User: The target is serine/threonine-protein phosphatase 6 regulatory subunit 2-like, from Mesangiospermae, possibly just one domain of it.

Target sequence: MFVVAFFFFFLQVETILDKDSYTLEELLDEDEIIQECKALNNRLINFLREKPQVEQLLRYIVEEADSDAEKKRTIKFPFIACEIFTCEVDIILRTLVDDRELMDLLFSFLEPDRNHSTQLAGYFSKVVICLLMRKTMPFMNYIQVSNLPY

Starting design, an 88-residue minibinder: DDDDDDDERRRRRRRRRRSSGWSEIIEEIADILRRYLRSSGSSGSSLPLWLRIIEILLEGAEEGADEDEFTDRLEELLEKLKDVLSDD

Structure prediction before any mutation:
């Protein structure tokens, strides 16, 4: 009984990836998404590493949700996005650190007129620590040449 | 750890009852970054951004959901930065 239930549960990410079309949100909503990232599931990683997905993951962390947004948008997806980055999968971090537009998006969190929750500040901090740890010099180079408008 | 009996301006521990490891580690990280920026000649243009990064790291640390793990991670980061940035 338990083995069958756990086996079926592990197949849910693969079942989503087998569809003709699927969304990032469908994957983020699966309970095993982080476990599959840590296991370096090739199909999942190849989807997540693309710029549109990395961009959306960043937006969950750096942008406040609308006041009427669902709890998935305000609580679950920011948490899962942070967990995906903190898996420290090299090719995902490479997409981020090598793309100036994505790095500018990440650091838009620091814009002076932005409201942010303390929880999102925690998620932002964890992502920055991961980049400093695994992509030290590209990160330092971005900061040195960045001329942020504020 | 002890209350001082005459001056309150000499020490920075009036709000820090606990000798929190992560706050001290963040201060050491900030010091390494400050020295690196001064020696590289770029401190004027990037210093405000680094100060905001440090401010947010301190804010996120106070959420404290898993303080031991966060502290361990910051120690790893400190050692990494010492290795990469503190060359003479």
């Amino acid at each position: 009984m338990f083995v069958v239930a756990f086996f079926f549960f592990f197949l849910q990410v693969e079942t989503i990836l087998d569809k003709d079309s699927y969304t990032l949100e469908e994957l983020l909503d699966e309970d095993e998404i982080i476990q599959e990232c840590k296991a370096l599931n090739n199909r999942l990683i190849n989807f997540l590493r693309e710029k549109p997905q990395v961009e959306q993951l960043l937006r969950y962390i750096v942008e406040e949700a609308d006041s009427d947004a669902e709890k998935k948008r305000t609580i679950k997806f920011p948490f899962i996005a942070c967990e995906i980055f903190t898996c420290e999968v090299d090719i995902i971090l490479r997409t981020l650190v090598d793309d100036r537009e994505l790095m500018d998006l990440l650091f838009s969190f620091l814009e002076p007129d932005r409201n942010h929750s303390t929880q999102l500040a925690g998620y932002f901090s964890k992502v920055v620590i991961c980049l400093l740890m695994r992509k030290t010099m590209p990160f330092m180079n971005y900061i040195q040449v960045s001329n942020l408008p504020y | 750890d002890d209350d001082d009996d005459d001056d309150e301006r000499r020490r920075r521990r009036r709000r820090r009852r606990r000798s929190s490891g992560w706050s001290e580690i963040i201060e050491e990280i900030a010091d390494i970054l400050r020295r690196y920026l001064r020696s590289s000649g770029s401190s004027g243009s990037s210093l405000p951004l680094w100060l905001r990064i440090i401010e947010i790291l301190l804010e996120g640390a106070e959420e404290g959901a898993d303080e031991d793990e966060f502290t361990d991670r910051l120690e790893e980061l400190l050692e990494k930065l010492k290795d990469v940035l503190s060359d003479d």

How does it sit?

Model: All structures and outcomes here are computed, with nothing measured. The binder's third helix lays Trp50, Ile53, Ile56 and Leu57 across a largely hydrophobic target surface that includes Phe107, Phe124, Ile129 and Phe139. Its fourth helix covers target Ile129, Leu132 and Met133, and its second reaches Met140. Binder Arg73 forms a salt bridge with target Glu88. Each step edits the best design so far, the reference.

User: How would Leu33→Asn with Leu77→Val change the interaction?

Model: It is predicted to weaken it greatly. Leu33, in the second helix, rests on target Met140, where polar Asn finds no lasting contact. In the fourth helix, the shorter Val77 keeps target Leu132 and Met133 but loses Ile129. Either loss of hydrophobic cover could be responsible, and neither edit stays.

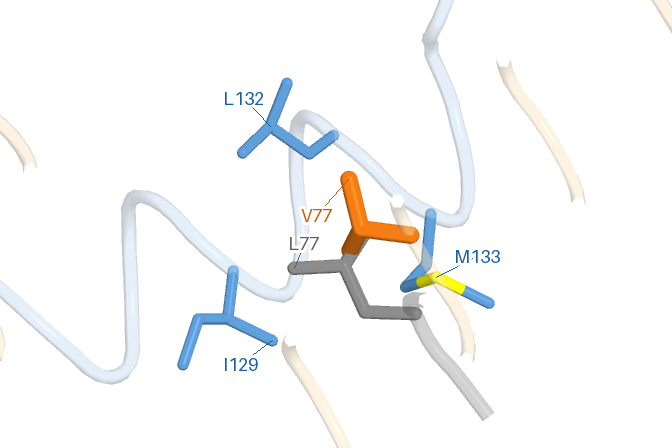
Leu77→Val beside target Ile129, Leu132 and Met133, with the old side chain gray, the new one orange and target residues blue. In every panel, a dashed line is a polar contact in that particular model; the text counts only contacts that most of the models share.

User: Give me a call on Ile53→Val with Leu77→Phe: keep, cut, or indifferent?

Model: Cut; predicted binding worsens sharply. Val53, in the third helix, still meets target Phe107, but Phe77 holds only Leu132, giving up Ile129 and Met133. A rigid ring may fit that patch poorly despite being hydrophobic.

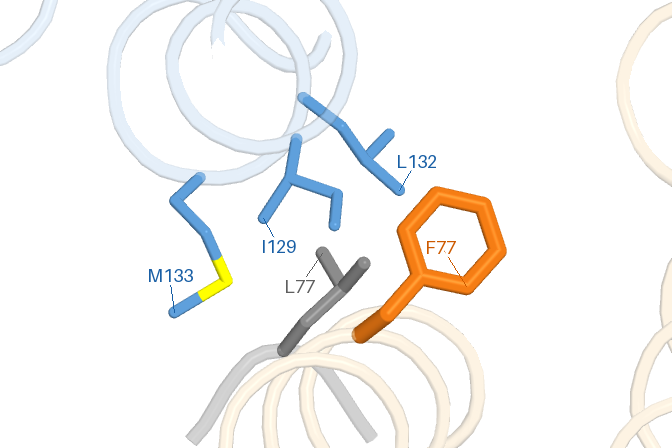
Leu77→Phe with target Ile129, Leu132 and Met133.

User: Hypothetically, would Leu33→Gln with Arg73→Leu make this binder worse or better?

Model: Much worse, the model says. Gln33 slips off target Met140, as does binder Tyr36. Leu73, in the fourth helix, trades the salt bridge to target Glu88 for contact with Ile129. The two effects can't be separated.

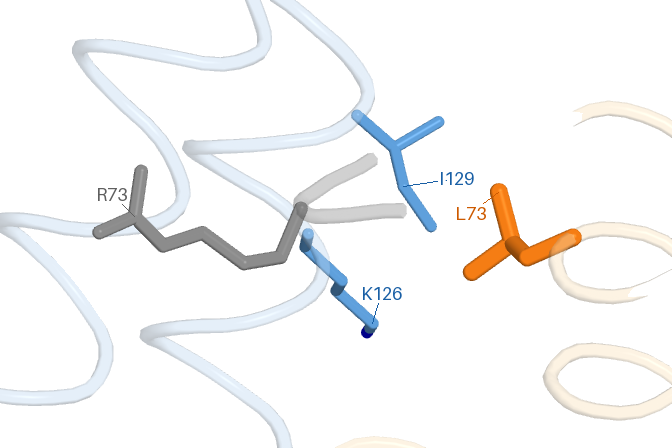
Arg73→Leu near target Lys126 and Ile129, with the old binder laid onto the new pose.

User: What would Ile53→Tyr with Arg73→Phe do to the interaction?

Model: It would be expected to weaken it severely. The complex no longer has a reliable placement, so new contacts can't be read. Ile53 lies against target Phe107, where Tyr may be too bulky, while Phe73 cannot form the salt bridge.

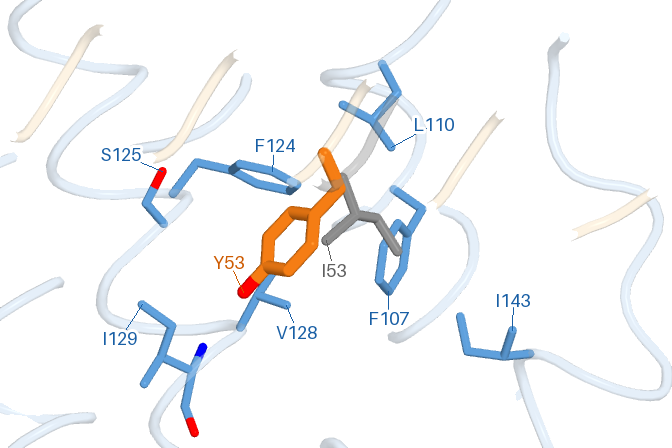
Ile53→Tyr amid target Phe107, Leu110, Phe124, Val128 and Ile143.

User: Keep, cut, or indifferent on Ser40→Tyr with Lys80→Leu?

Model: Cut; modelled binding worsens. Tyr40, in the second helix, leans on target Gln144, which Ser only grazes. Leu80, in the fourth, keeps target Met133 and adds Thr136. Those gains don't explain the decline, though elsewhere binder Leu33 leaves target Met140 and binder Val84 leaves Met137.

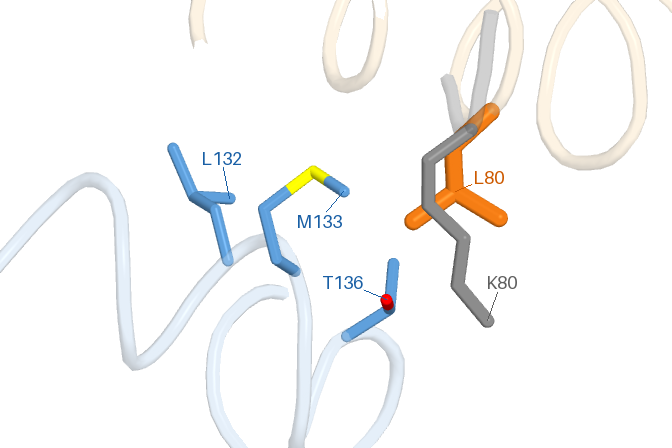
Lys80→Leu by target Leu132, Met133 and Thr136.

User: Would Tyr36→Phe with Gly60→Phe be worse or better?

Model: Worse, by prediction. Phe36, in the second helix, adds target Met137 to Met140, and Phe60, in the third, settles on Ser125, which Gly only skims. But binder Trp50 loses target Phe139 and Met140, so the added bulk may unseat the third helix.

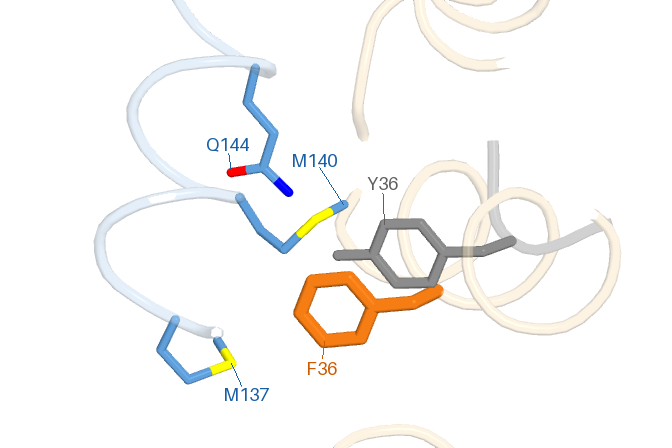
Tyr36→Phe near target Met137, Met140 and Gln144.

User: How would Ser40→Lys with Glu59→Asp change things?

Model: Predicted binding likely wouldn't change. Lys40 reaches target Gln144. In the third helix, the shorter Asp59 gives up Glu's hydrogen bonds to target His116 and Thr118 and just brushes Ala121. Those bonds may be worth little, or gains elsewhere may offset them. The reference stays.

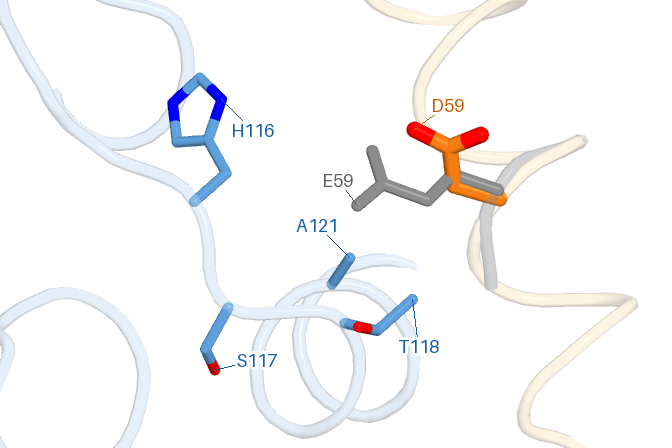
Glu59→Asp beside target His116, Ser117, Thr118 and Ala121.

User: What's your call on Leu57→Phe with Glu76→Asp?

Model: Keep; predicted binding improves, and this becomes the reference. Phe57, in the third helix, retains target Ser125 and Ile129 and adds Val128, while Asp76, in the fourth, touches Met133 as Glu does. Binder Phe70 also gains target Lys126. The ring plausibly fills a hydrophobic space more fully, though the credit belongs to the pair.

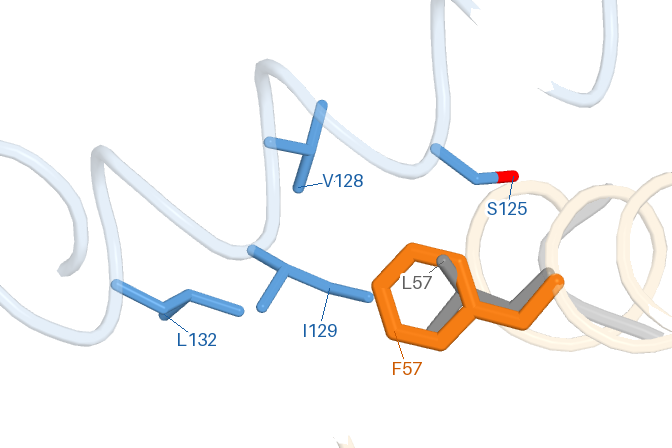
Leu57→Phe against target Ser125, Val128, Ile129 and Leu132.

User: Would Phe57→Asn with Asp76→Ile make it worse or better?

Model: Far worse in the prediction, with no trustworthy arrangement of the complex. Asn puts a small polar group where the ring covers target Val128 and Ile129, a plausible cause. Ile76 also changes the side chain next to target Met133, with unknown effect.

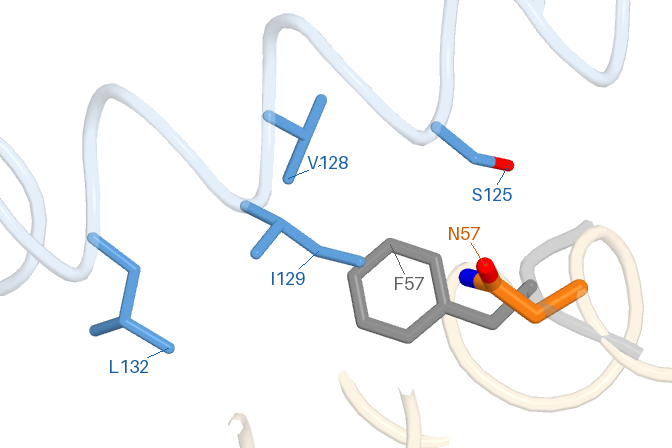
Phe57→Asn with target Ser125, Val128, Ile129 and Leu132.

User: How would Phe57→Tyr with Lys80→Glu affect the interaction?

Model: It would weaken it substantially, according to the model. Tyr57 keeps target Ser125 and Ile129 but loses Val128, and neighboring binder Ile56 comes off target Phe109 and Leu110. The hydroxyl may be unwelcome in these nonpolar surroundings. Glu80 still touches target Met133, but its reversed charge could matter too.

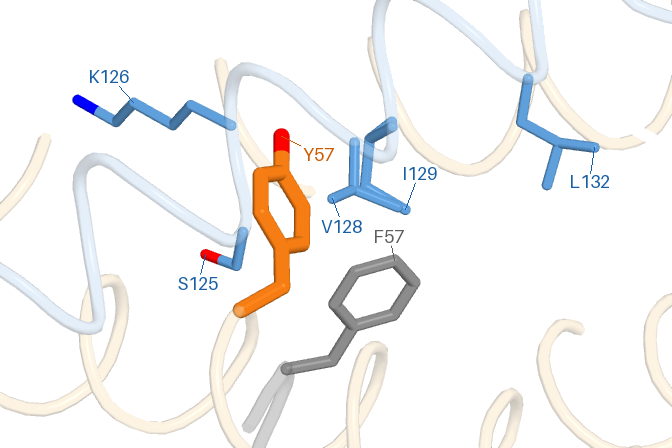
Phe57→Tyr by target Ser125, Lys126, Val128 and Ile129.

User: Keep or cut Phe70→His with Leu85→Tyr, or is it indifferent?

Model: Cut; computed binding falls steeply. Both sit in the fourth helix. Phe70 spans target Ser125, Lys126 and Ile129, whereas the more polar His only grazes Lys126. Tyr85 keeps just a faint touch on target Met140, where Leu rests. The helix seems to loosen at both places.

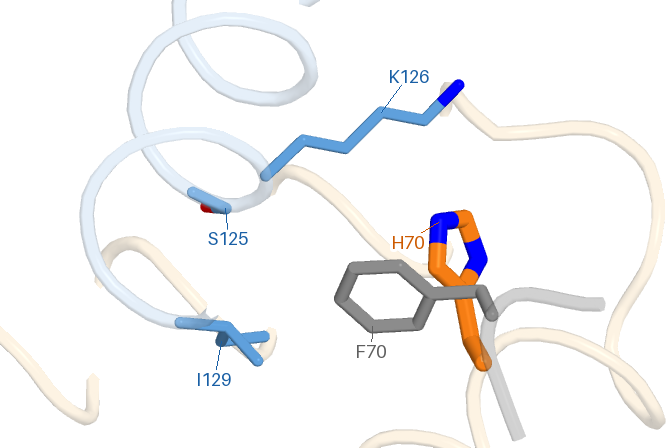
Phe70→His near target Ser125, Lys126 and Ile129.

User: Hypothetically, is Arg52→Gln with Ile56→Phe worse or better?

Model: Predicted to be much worse, and the binder's position becomes uncertain. Both are in the third helix. Arg52 lies on target Tyr150 in the reference, and Ile56 nestles among Phe109, Leu110, Ala121 and Phe124. A ring could overcrowd that space, though the shorter Gln52 may contribute.

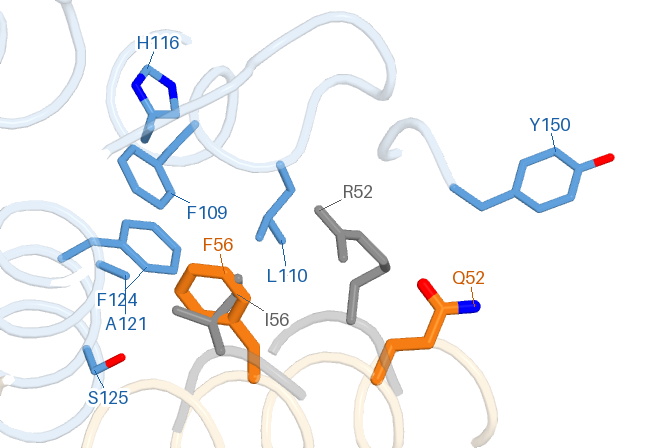
Ile56→Phe and Arg52→Gln among target Phe109, Leu110, Ala121, Phe124 and Tyr150.

User: How would Pro48→Phe with Leu85→Phe change the interaction?

Model: The forecast is a large weakening, without a dependable docked structure. Pro48, early in the third helix, skims target Tyr150, and Leu85 meets Met140. Replacing Pro may alter the helix's local shape, or either ring may be too large.

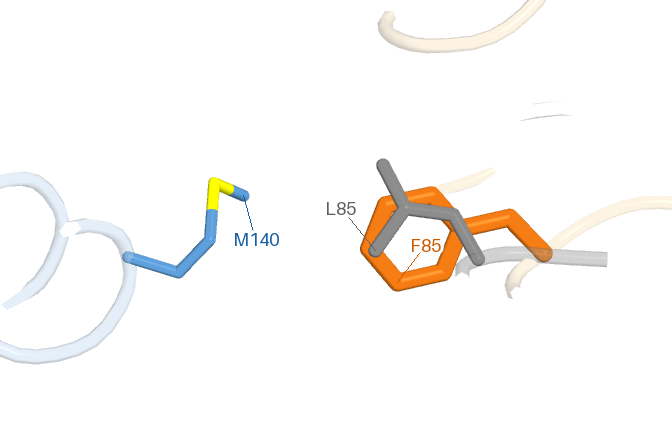
Leu85→Phe beside target Met140.

User: Give me a call on Trp50→Tyr with Leu85→Asp.

Model: Cut; expected binding is far poorer, and the model can't place the binder with confidence. In the reference, Trp50 bridges target Leu132, Phe139, Met140 and Ile143. Tyr offers less surface, and Asp85 would bring a charge to nonpolar Met140. Both plausibly hurt the same patch.

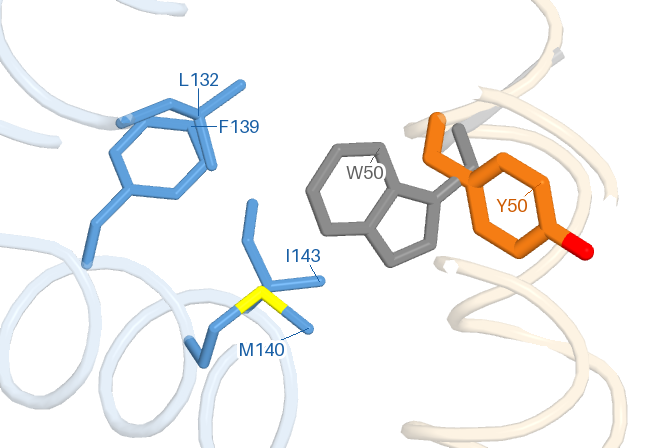
Trp50→Tyr with target Leu132, Phe139, Met140 and Ile143.

User: Worse or better with Arg52→Lys and Leu85→Phe?

Model: Much worse, as modelled. Lys52 keeps its charge and its contact with target Tyr150, adding Leu110, and Phe85 still meets Met140. The contacts don't explain this one. Every replacement of Leu85 so far accompanies a large drop, but always alongside another edit.

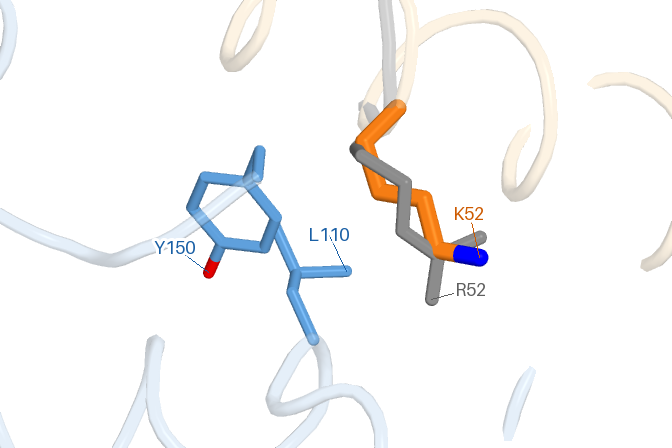
Arg52→Lys near target Leu110 and Tyr150.

User: What would Tyr36→Asn with Glu59→Gln do to binding?

Model: Likely nothing much, the prediction suggests, so the reference stands. Asn36 lets go of target Met140, and Gln59 keeps Ala121 but loses Thr118 and the hydrogen bond to His116. Meanwhile binder Val84 picks up target Met140, and binder Glu63 hydrogen-bonds to Thr118, so other residues may compensate.

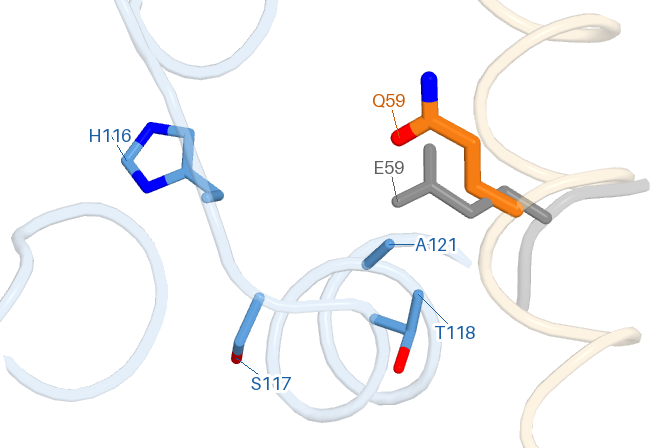
Glu59→Gln by target His116, Ser117, Thr118 and Ala121.

User: Keep, cut, or indifferent on Tyr36→Phe with Pro48→Leu?

Model: Cut; predicted binding drops heavily, leaving no credible pose. Phe36 removes only a hydroxyl near target Met140, while Leu48 replaces the Pro beside Tyr150. Both Pro48 replacements come with an uncertain pose, hinting at a structural role, but Phe36 also appears in an earlier decline.

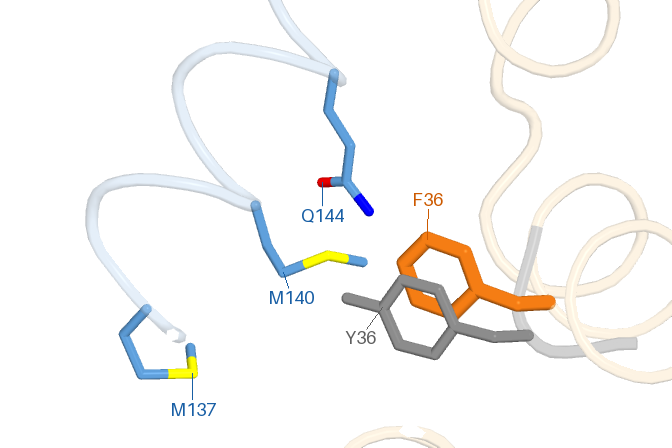
Tyr36→Phe with target Met137, Met140 and Gln144.

User: Would Glu63→Asn with Arg73→Met make the binder worse or better?

Model: Better, the model predicts, and both edits enter the reference. Asn63, in the third helix, stays on target Thr118. Arg73 pairs with target Glu88 but also sits near the like-charged Arg134. Met gives up both and lies along Lys126 and Ile129, while binder Glu69 gains a salt bridge to Lys126, though it nears the like-charged target Glu83.

Since Leu and Phe at 73 appear in much poorer designs, hydrophobicity alone is no guarantee. Met's flexibility may matter, or the partner edits may account for the difference.

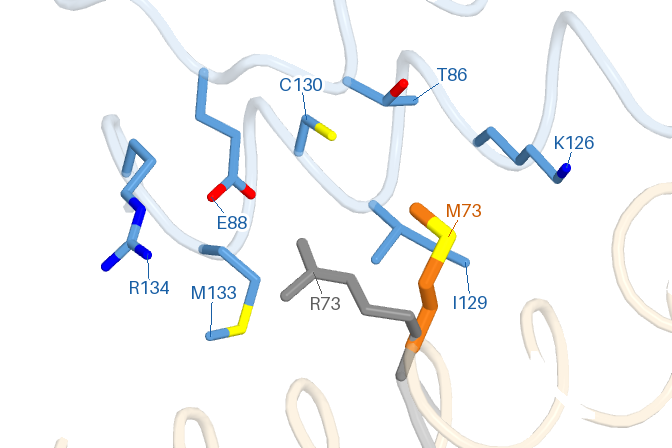
Arg73→Met among target Glu88, Lys126, Ile129 and Arg134.

User: How would Leu33→Gln with Leu77→Val change the interaction?

Model: It is predicted to weaken it greatly, so neither is kept. Leu33 only grazes target Met140 in this reference, and Gln actually gains contact, including a hydrogen bond to its backbone. Val77 again loses target Ile129, and binder Tyr36, Ser46 and Pro48 lose their contacts with target Met140, Ile143 and Tyr150, respectively. The new bond apparently can't make up for that.

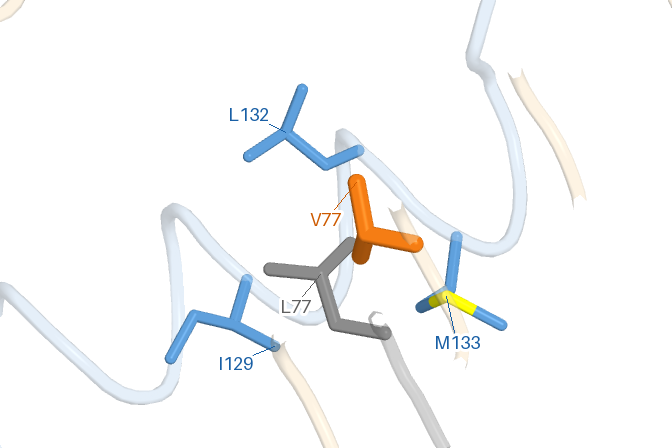
Leu77→Val against target Ile129, Leu132 and Met133.

User: Which design comes out best overall?

Model: The one carrying Leu57→Phe, Glu63→Asn, Arg73→Met and Glu76→Asp. It is predicted to bind far better than the start, with a confidently modelled interface.

Final design: DDDDDDDERRRRRRRRRRSSGWSEIIEEIADILRRYLRSSGSSGSSLPLWLRIIEIFLEGAENGADEDEFTDMLEDLLEKLKDVLSDD

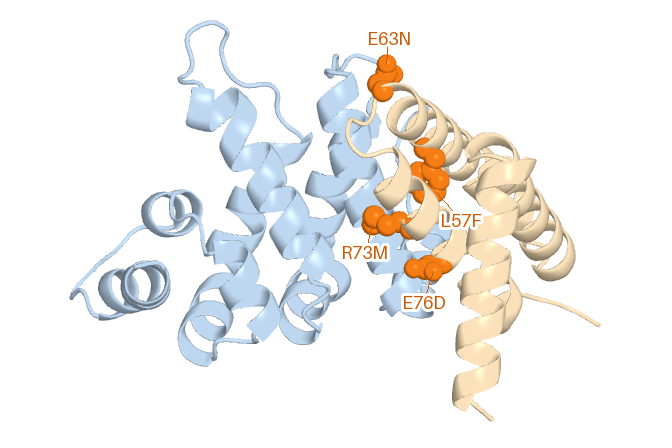
The whole final complex, with the target pale blue, the binder pale orange and side chains that differ from the start as orange spheres.

User: What does this target want from a binder?

Model: The predictions favor closely fitted hydrophobic side chains on the third and fourth helices, though edits come in pairs, so each preference is an inference. Binder Phe57, Phe70, Met73, Leu74 and Leu77 surround target Ile129. Position 57 appears to suit a ring without a hydroxyl, 73 a flexible nonpolar chain, and 77 Leu, which reaches Ile129 where Val and Phe don't.

Binder Trp50 supplies a broad ring over target Leu132, Phe139, Met140 and Ile143, with Leu85 also on Met140. The branched Ile53 and Ile56 fit against the target's Phe107, Phe109 and Phe124. Polar side chains at binder 59 and 63 suit the edge near target Thr118, and 59 seems tolerant of change.

The predictions argue against rings at 53, 56, 77 and 85, more polar residues at 33, 57 and 70, and replacing Pro48, Trp50 or Leu85. They favor preserving the fit of this hydrophobic core over adding bulk or a hydrogen bond at its rim.